The binder covers a mostly helical patch on chorismate mutase from Pseudomonadota. Aspartate, serine and lysine side chains make one end of the patch polar, while alanine, phenylalanine, leucine and threonine give the rest a greasier character. The binder is a 94-residue minibinder that meets this surface with two helices and the loop between them.

Target sequence: MTKTTPMLKTAHECETMVDVRAEVDRLDRELVALITERQSYMEAAARIKTNRESVYDAARIEDVVSKVKAFALTSGLSTDIAEPVWRELIKQSIAHEFKAWDKQRGVS

Starting binder sequence: NMTPAEIEREFRRLVRILRRIIRKLRQGEDFPASVYAYAWQYIVEAVRSTNFSRYQLRVLGRLLREFGRLLREAIRREEREARRQGIGGNRRNQ

Folding the sequences together gives this model.
């Protein structure tokens, strides 16, 4: 570990729900920022894919879910959290990608 | 650059995860083999990227070999089941 960013309190150090909520709020801001970056790659995928129908790819969806479950398993995140969260994120990301595909090409 | 303490913590974490995965695979795995295949890849990368001692590498190597053996068995089991779900002979080429 070459560098760390200090947290307000670790989960172990929290003594009140005010402490817990403050750290969860911080993490949710960080998660939104990461999801924002992830969204930009959906827009790039829309630019690169020449056929609208290639936006939906069932085999790729299942592959992504498998990778996320494996990463959850090896990082200590519950797969009961990871799987439904990523399935919904993927679903909404695909909907966004269709919109981006149409918008970039002037299709309505 | 990890400190010696960080390396020891990572070692203990990987041993715990590997033992849990081996137990799950022996009991008839909770996840598809593909999930375990990615988990194997992620653990191998963690081992490569961390300066573990010779002793630590020997322990992790033994656990990874057992994980790999069980994973290959799980993959073969899933391939056999997939063939049964097809029609007639070669179900995988449908």
């Amino acid at each position: 570990m070459t560098k760390t960013t200090p947290m307000l309190k670790t989960a172990h150090e929290c003594e009140t729900m005010v402490d817990v909520r403050a750290e969860v709020d911080r993490l949710d801001r960080e998660l939104v920022a990461l999801i924002t970056e992830r969204q930009s790659y959906m827009e790039a995928a829309a630019r690169i894919k020449t056929n609208r129908e290639s936006v939906y790819d069932a085999a790729r969806i299942e592959d992504v879910v498998s990778k996320v479950k494996a990463f959850a398993l090896t990082s200590g995140l519950s797969t009961d959290i990871a799987e439904p969260v990523w399935r919904e994120l993927i679903k909404q990301s695909i909907a966004h990608e269709f919109k981006a595909w149409d918008k970039q090409r002037g299709v309505s | 650059n990890m400190t010696p303490a960080e390396i020891e913590r990572e070692f203990r974490r990987l041993v715990r995860i590997l033992r849990r995965i081996i137990r799950k695979l022996r009991q008839g795995e909770d996840f598809p083999a593909s999930v375990y295949a990615y988990a194997w890849q992620y653990i191998v990368e963690a081992v490569r990227s961390t300066n573990f001692s010779r002793y630590q590498l020997r322990v992790l190597g033994r656990l990874l070999r057992e994980f790999g053996r069980l994973l290959r068995e799980a993959i073969r089991r899933e391939e056999r089941e997939a063939r049964r779900q097809g029609i007639g002979g070669n179900r995988r080429n449908q």

Every structure and every effect on binding described here comes from computation, not from an experiment. Each trial makes one or more substitutions in the reference, the best design so far, which at first is the starting binder.

Is the Y38E variant predicted to be worse at binding than the reference? Yes, far worse. In the binder's second helix, Y38 hydrogen-bonds to target D63 and lies against D63, S66 and K67. With glutamate there, the binder cannot be placed reliably. Losing the ring and bringing a negative charge near an aspartate may both contribute.

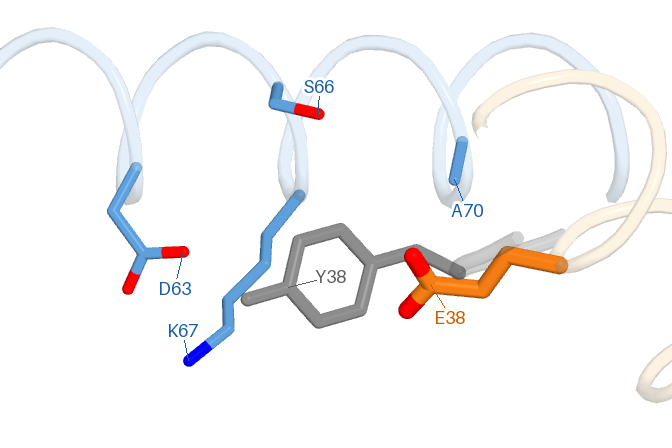
Y38E beside target D63, S66, K67 and A70, with the old side chain gray, the new one orange and the target's residues blue. Dashes in these pictures mark polar contacts in a single prediction; the text goes by what most predictions agree on, which may be fewer bonds.

Is S34I something I'd regret ordering, binding-wise? No, it improves predicted binding and becomes the reference. S34, in the second helix, hydrogen-bonds to target S66, whereas isoleucine only grazes that residue. The contacts do not explain the gain, though they suggest that this hydrogen bond is dispensable.

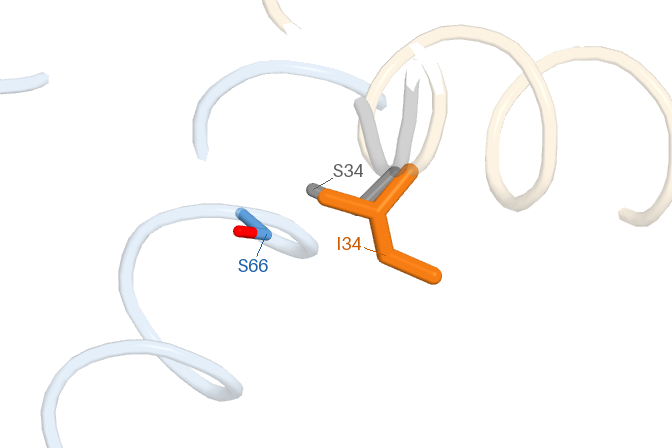
S34I beside target S66.

Should I expect I21L to leave binding intact, or change it? Leave it intact, by prediction, so the reference keeps I21. Either side chain reaches from the first helix to target L73, as suits two hydrophobic residues of equal size. Binder Y36 loses its contact with L73, at no apparent net cost.

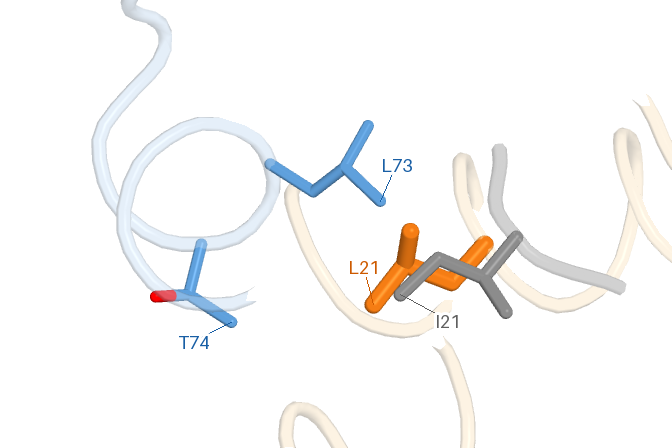
I21L beside target L73 and T74.

Should the variant with R20K and I34Y bind worse than the reference? Yes, it is predicted to be far worse. In the reference, first-helix R20 hydrogen-bonds to the backbone of target L73, and I34 brushes target S66. The variant has no dependable modelled position. Lysine's shorter reach or tyrosine's bulk could be responsible, but this trial cannot separate them.

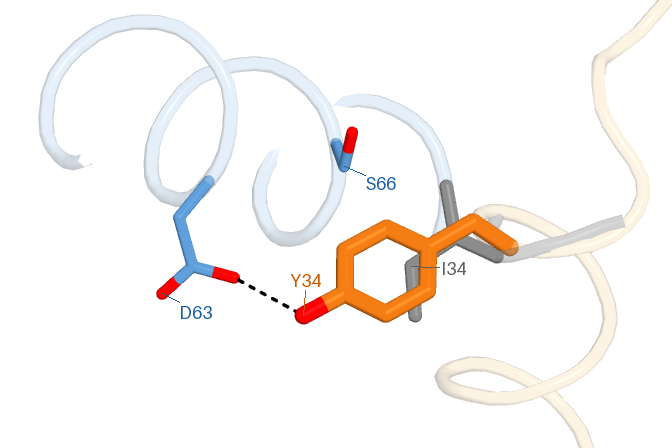
I34Y beside target D63 and S66.

Is the variant with R20M and V35M worse at binding than the reference? Yes, it is computed to be worse. M20 touches target L73 but cannot donate arginine's hydrogen bond. In the second helix, V35 rests against target S66, K69 and A70; methionine shifts to K69, A70 and L73, while binder F31 loses L73. Either the missing bond or crowding around that leucine could account for the decline.

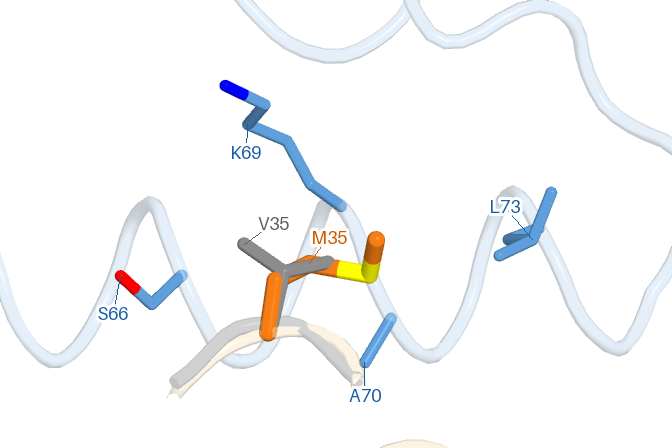
V35M among target S66, K69, A70 and L73.

Would I regret ordering I21W? Probably; predicted binding gets worse. Tryptophan keeps isoleucine's contact with target L73 and adds T74, but binder R20 loses its backbone hydrogen bond and binder Y36 parts from L73. Since I21L sheds the same Y36 contact harmlessly, disturbance of R20 by the large ring is the likelier cause.

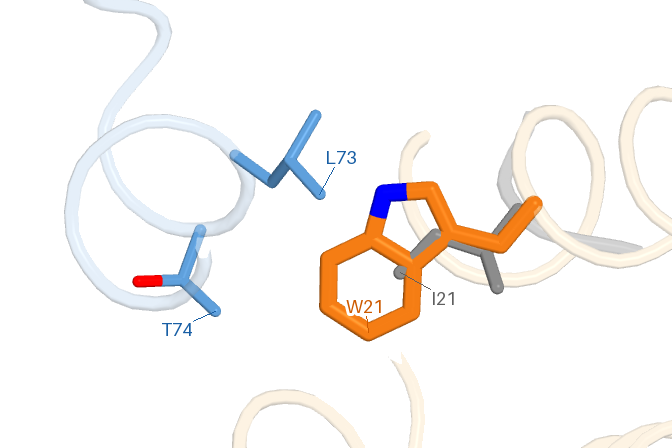
I21W beside target L73 and T74.

Should I expect I17V with Y36W to leave binding intact, or change it? Change it for the better, according to the prediction, and both pass into the reference. In the first helix, the smaller V17 keeps isoleucine's contact with target T74. In the second, W36 meets target L73 as tyrosine does, while binder I21 no longer reaches it. The hydrophobic side chains may fit together better, though neither substitution can be credited alone.

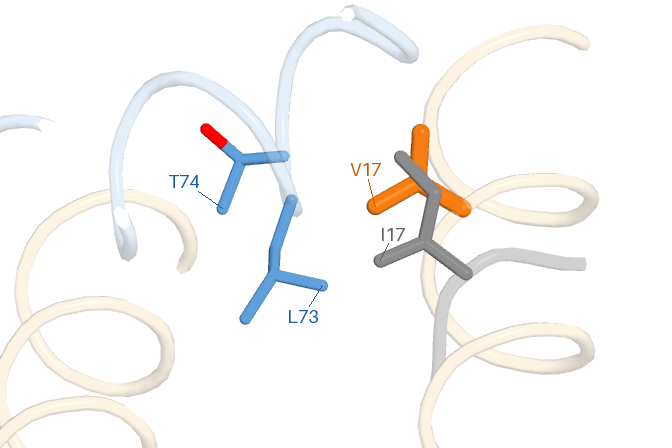
I17V beside target L73 and T74.

In deciding which designs to keep, should we expect V17P with A39L to bind worse than the reference? Yes, far worse in the prediction. V17 lies against target T74, and second-helix A39 against target A70, but the variant yields no trustworthy complex. Proline may disrupt the first helix, and leucine may be too large for a spot where two alanines meet.

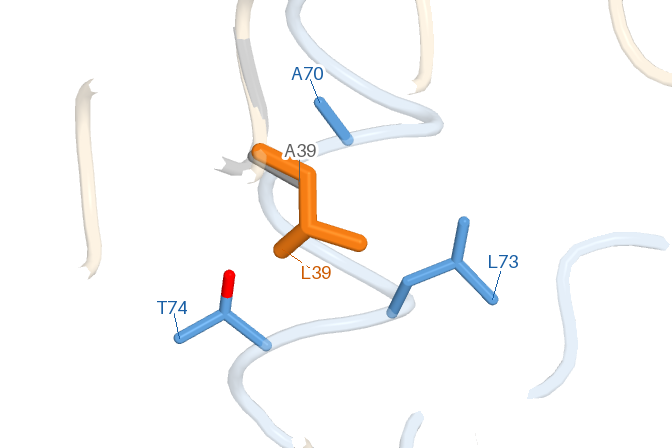
A39L beside target A70, L73 and T74.

Is the variant with V35Y and A39F predicted to be worse at binding than the reference? Yes, by a wide margin. V35 sits against target S66, K69 and A70, and A39 also meets A70. The variant's placement is too uncertain to assign contacts. Aromatic rings in place of these small side chains plausibly hold the helices apart.

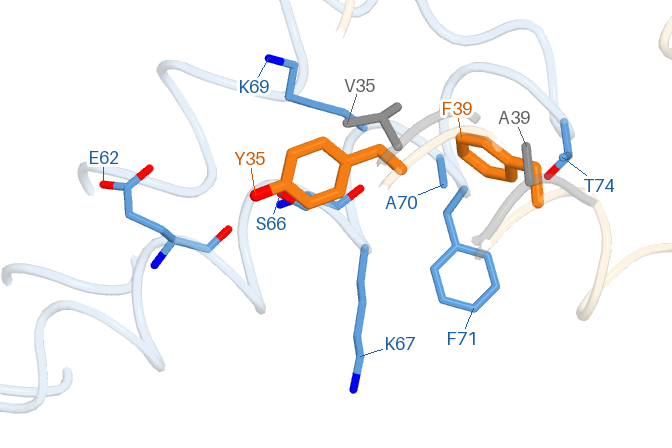
V35Y and A39F laid onto the earlier design's pose, near target residues including S66, K69, A70 and F71.

Is F31P with Y42I a combination I'd regret ordering? Probably; modelled binding weakens. From the binder's loop, F31 spans target K69, L73 and T79, whereas proline reaches only L73. In the second helix, I42 keeps tyrosine's contacts with target A70 and F71 and adds T74. Binder K24 also loses touch with L73. The lost contacts point toward the loop substitution, but do not isolate it.

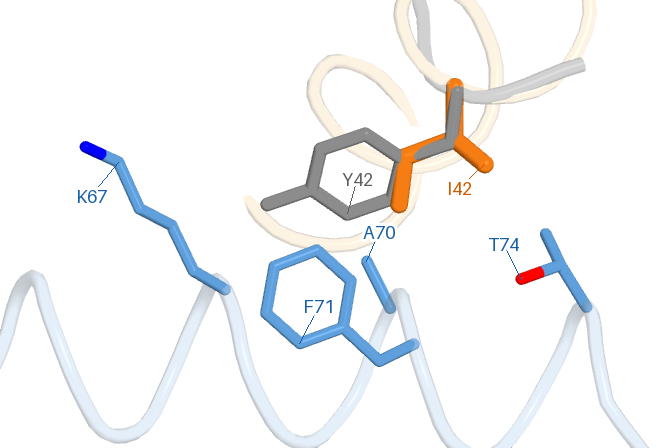
Y42I among target K67, A70, F71 and T74.

Should I expect Y38I with I43V to preserve binding, or change it? Change it, with a large predicted loss. I38 touches target S66, K67 and A70 but gives up tyrosine's hydrogen bond and packing with D63. Farther along the second helix, I43 rests on target T74, which the shorter valine scarcely reaches. Both ends of the interface appear to loosen.

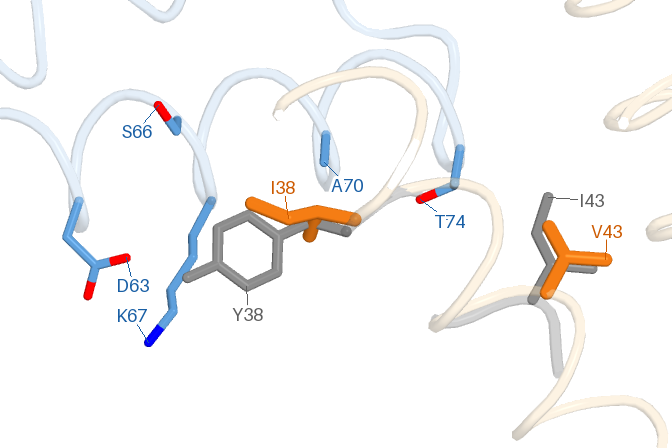
Y38I and I43V with target D63, S66, K67, A70 and T74.

Should the variant with V35N and Y42Q bind worse than the reference? Yes, it is expected to be much worse. V35 covers target S66, K69 and A70, and Y42 covers A70 and F71; with the two amides, no reliable arrangement emerges. Burying polar groups without hydrogen-bond partners is costly, which may be the trouble at either position.

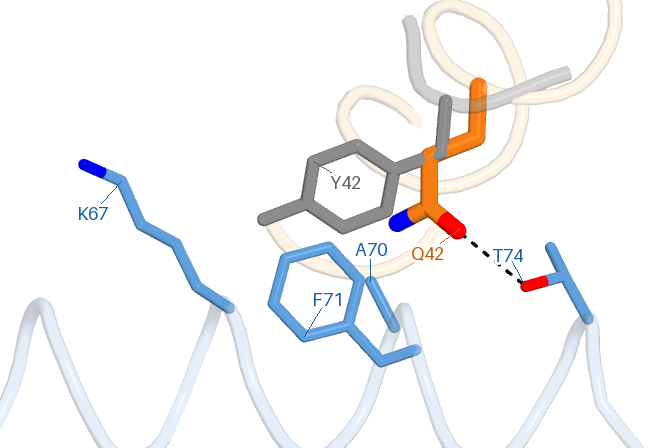
Y42Q among target K67, A70, F71 and T74.

Is the variant with R13K and Y38F worse at binding than the reference? Yes, it is computed to be far worse. First-helix R13 hydrogen-bonds to the backbone of target T74, while lysine makes no lasting contact. F38 stays against target S66 and K67 but, lacking the hydroxyl, loses D63. Each seemingly conservative substitution removes a hydrogen bond, and their shares of the loss are unknown.

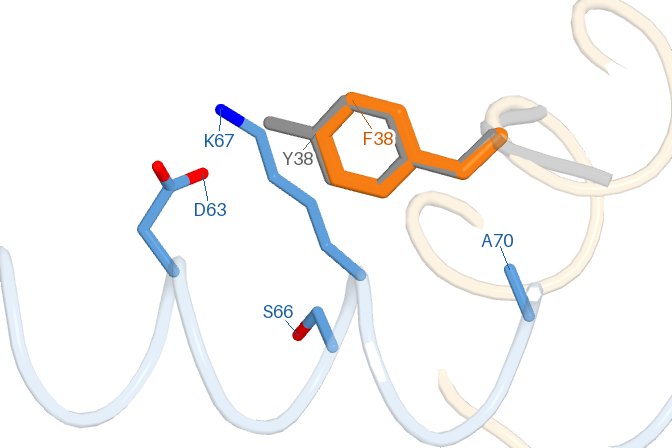
Y38F beside target D63, S66, K67 and A70.

Would I regret ordering F31L with G89P? Not really; predicted binding is about the same, and the reference stands. Leucine keeps phenylalanine's contacts with target L73 and T79 and drops K69, which suggests that the K69 contact matters little here. Binder position 89, in a loop near the chain's end, has no stable contact as either glycine or proline.

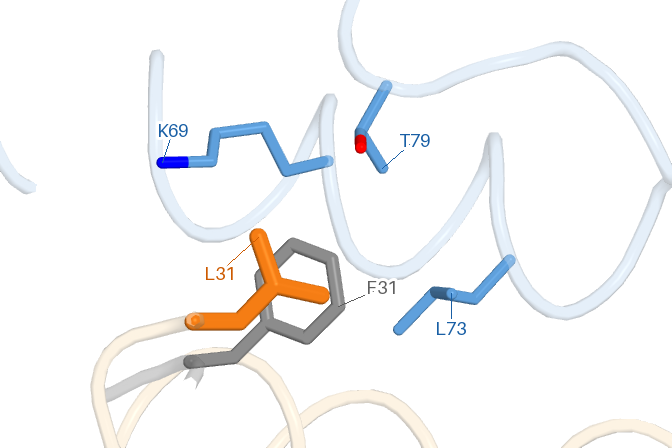
F31L beside target K69, L73 and T79.

Should I expect K24M with Y42I to leave binding intact, or change it? Change it, with a predicted improvement that makes this the reference. First-helix M24 meets target L73 as lysine does, but brings no charge to that hydrophobic side chain. I42 again adds target T74 to A70 and F71. Y42I thus appears in both a losing and a winning pair, so its partner matters and its own effect remains unknown.

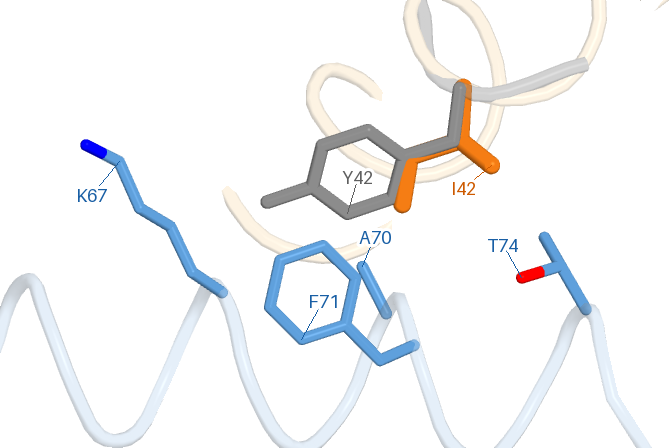
Y42I beside target K67, A70, F71 and T74.

As we choose what to keep, should the Y38W variant bind worse than the reference? Yes, its predicted binding is weaker. Tryptophan still lies against target S66 and K67 but loses tyrosine's contact and hydrogen bond with D63. An aromatic ring alone seems insufficient, in keeping with the other replacements at this position.

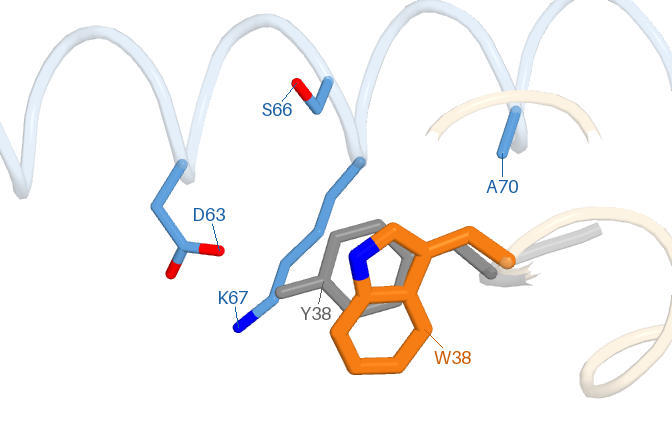
Y38W beside target D63, S66, K67 and A70.

Is the I42M variant predicted to be worse at binding than the reference? Yes, worse. Both side chains touch target A70, F71 and T74, so the contacts do not explain the difference. Flexible methionine may pay more to settle into place than branched isoleucine does.

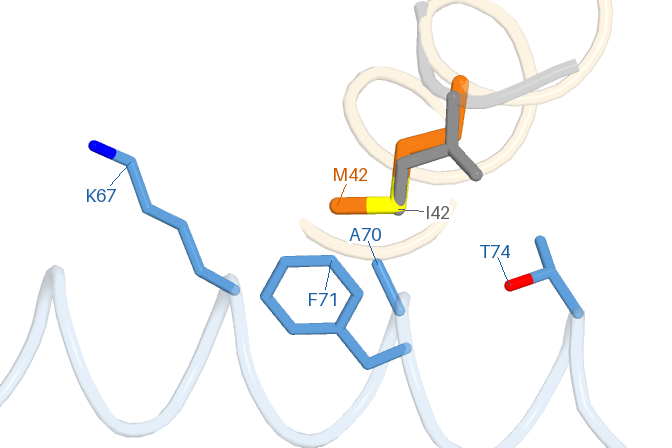
I42M among target K67, A70, F71 and T74.

Is I34W something I'd regret ordering? Probably; predicted binding falls sharply. Tryptophan lies against target S66, which isoleucine only skims, so fuller contact is no guarantee of improvement. The cause is not evident from the contacts, although this result and the earlier pair containing I34Y suggest that large rings suit this polar edge poorly.

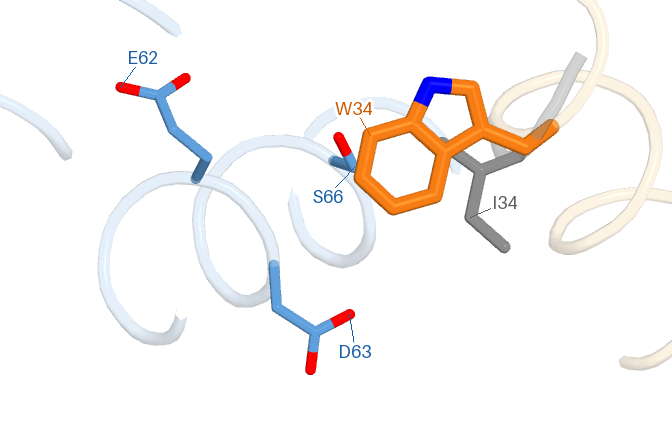
I34W beside target E62, D63 and S66.

Should I expect R20M with I42M to leave binding intact, or change it? Change it, and the prediction is far worse. M42 keeps isoleucine's contacts with target A70, F71 and T74, while M20 trades the hydrogen bond to the backbone of target L73 for nonpolar contact. I42M alone costs less against the same reference, which implies that losing R20 adds to the damage.

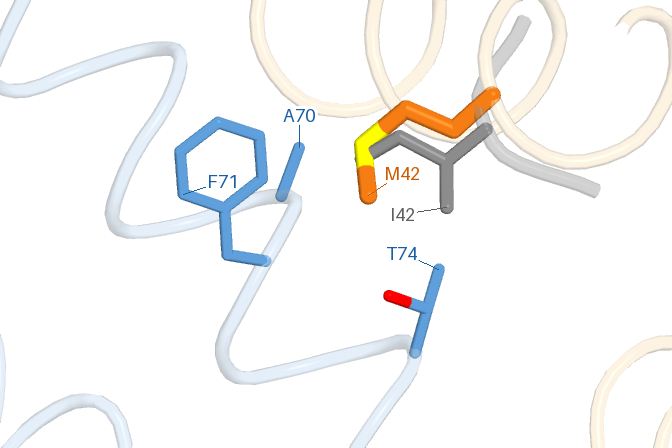
I42M beside target A70, F71 and T74.

The best design overall is the reference formed by K24M and Y42I, which also carries I17V, S34I and Y36W. Its interface is modelled with confidence, and it is predicted to bind far better than the starting binder.

Final binder sequence: NMTPAEIEREFRRLVRVLRRIIRMLRQGEDFPAIVWAYAWQIIVEAVRSTNFSRYQLRVLGRLLREFGRLLREAIRREEREARRQGIGGNRRNQ

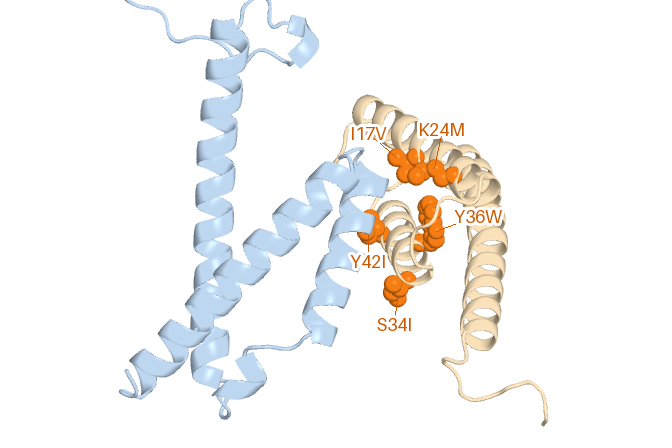
The whole final complex, with the target pale blue, the binder pale orange and the side chains that differ from the start as orange spheres.

Against this target, the predictions favor a close hydrophobic fit flanked by specific hydrogen bonds. At the polar end, keep tyrosine at binder position 38, with its hydroxyl on target D63 and its ring along S66 and K67. At the other end, keep binder R20 and R13, which reach the backbone of target L73 and T74 respectively. The evidence is firmer for R20, since R13 is changed only alongside Y38.

Around target L73, the favored design places the hydrophobic binder residues M24, F31 and W36, with leucine apparently tolerated at 31. Along the target helix from S66 to T74, it uses compact nonpolar side chains: binder V17, V35, A39, I42 and I43. At binder position 34, on the edge, isoleucine is preferred to serine or tryptophan.

The predictions argue against replacing binder Y38, and against tryptophan at 21, large rings at 34 and methionine at 42. Less certainly, because the evidence comes from paired substitutions, they also discourage bulk at 35 and 39, polar amides at 35 and 42, and proline at 17 or 31.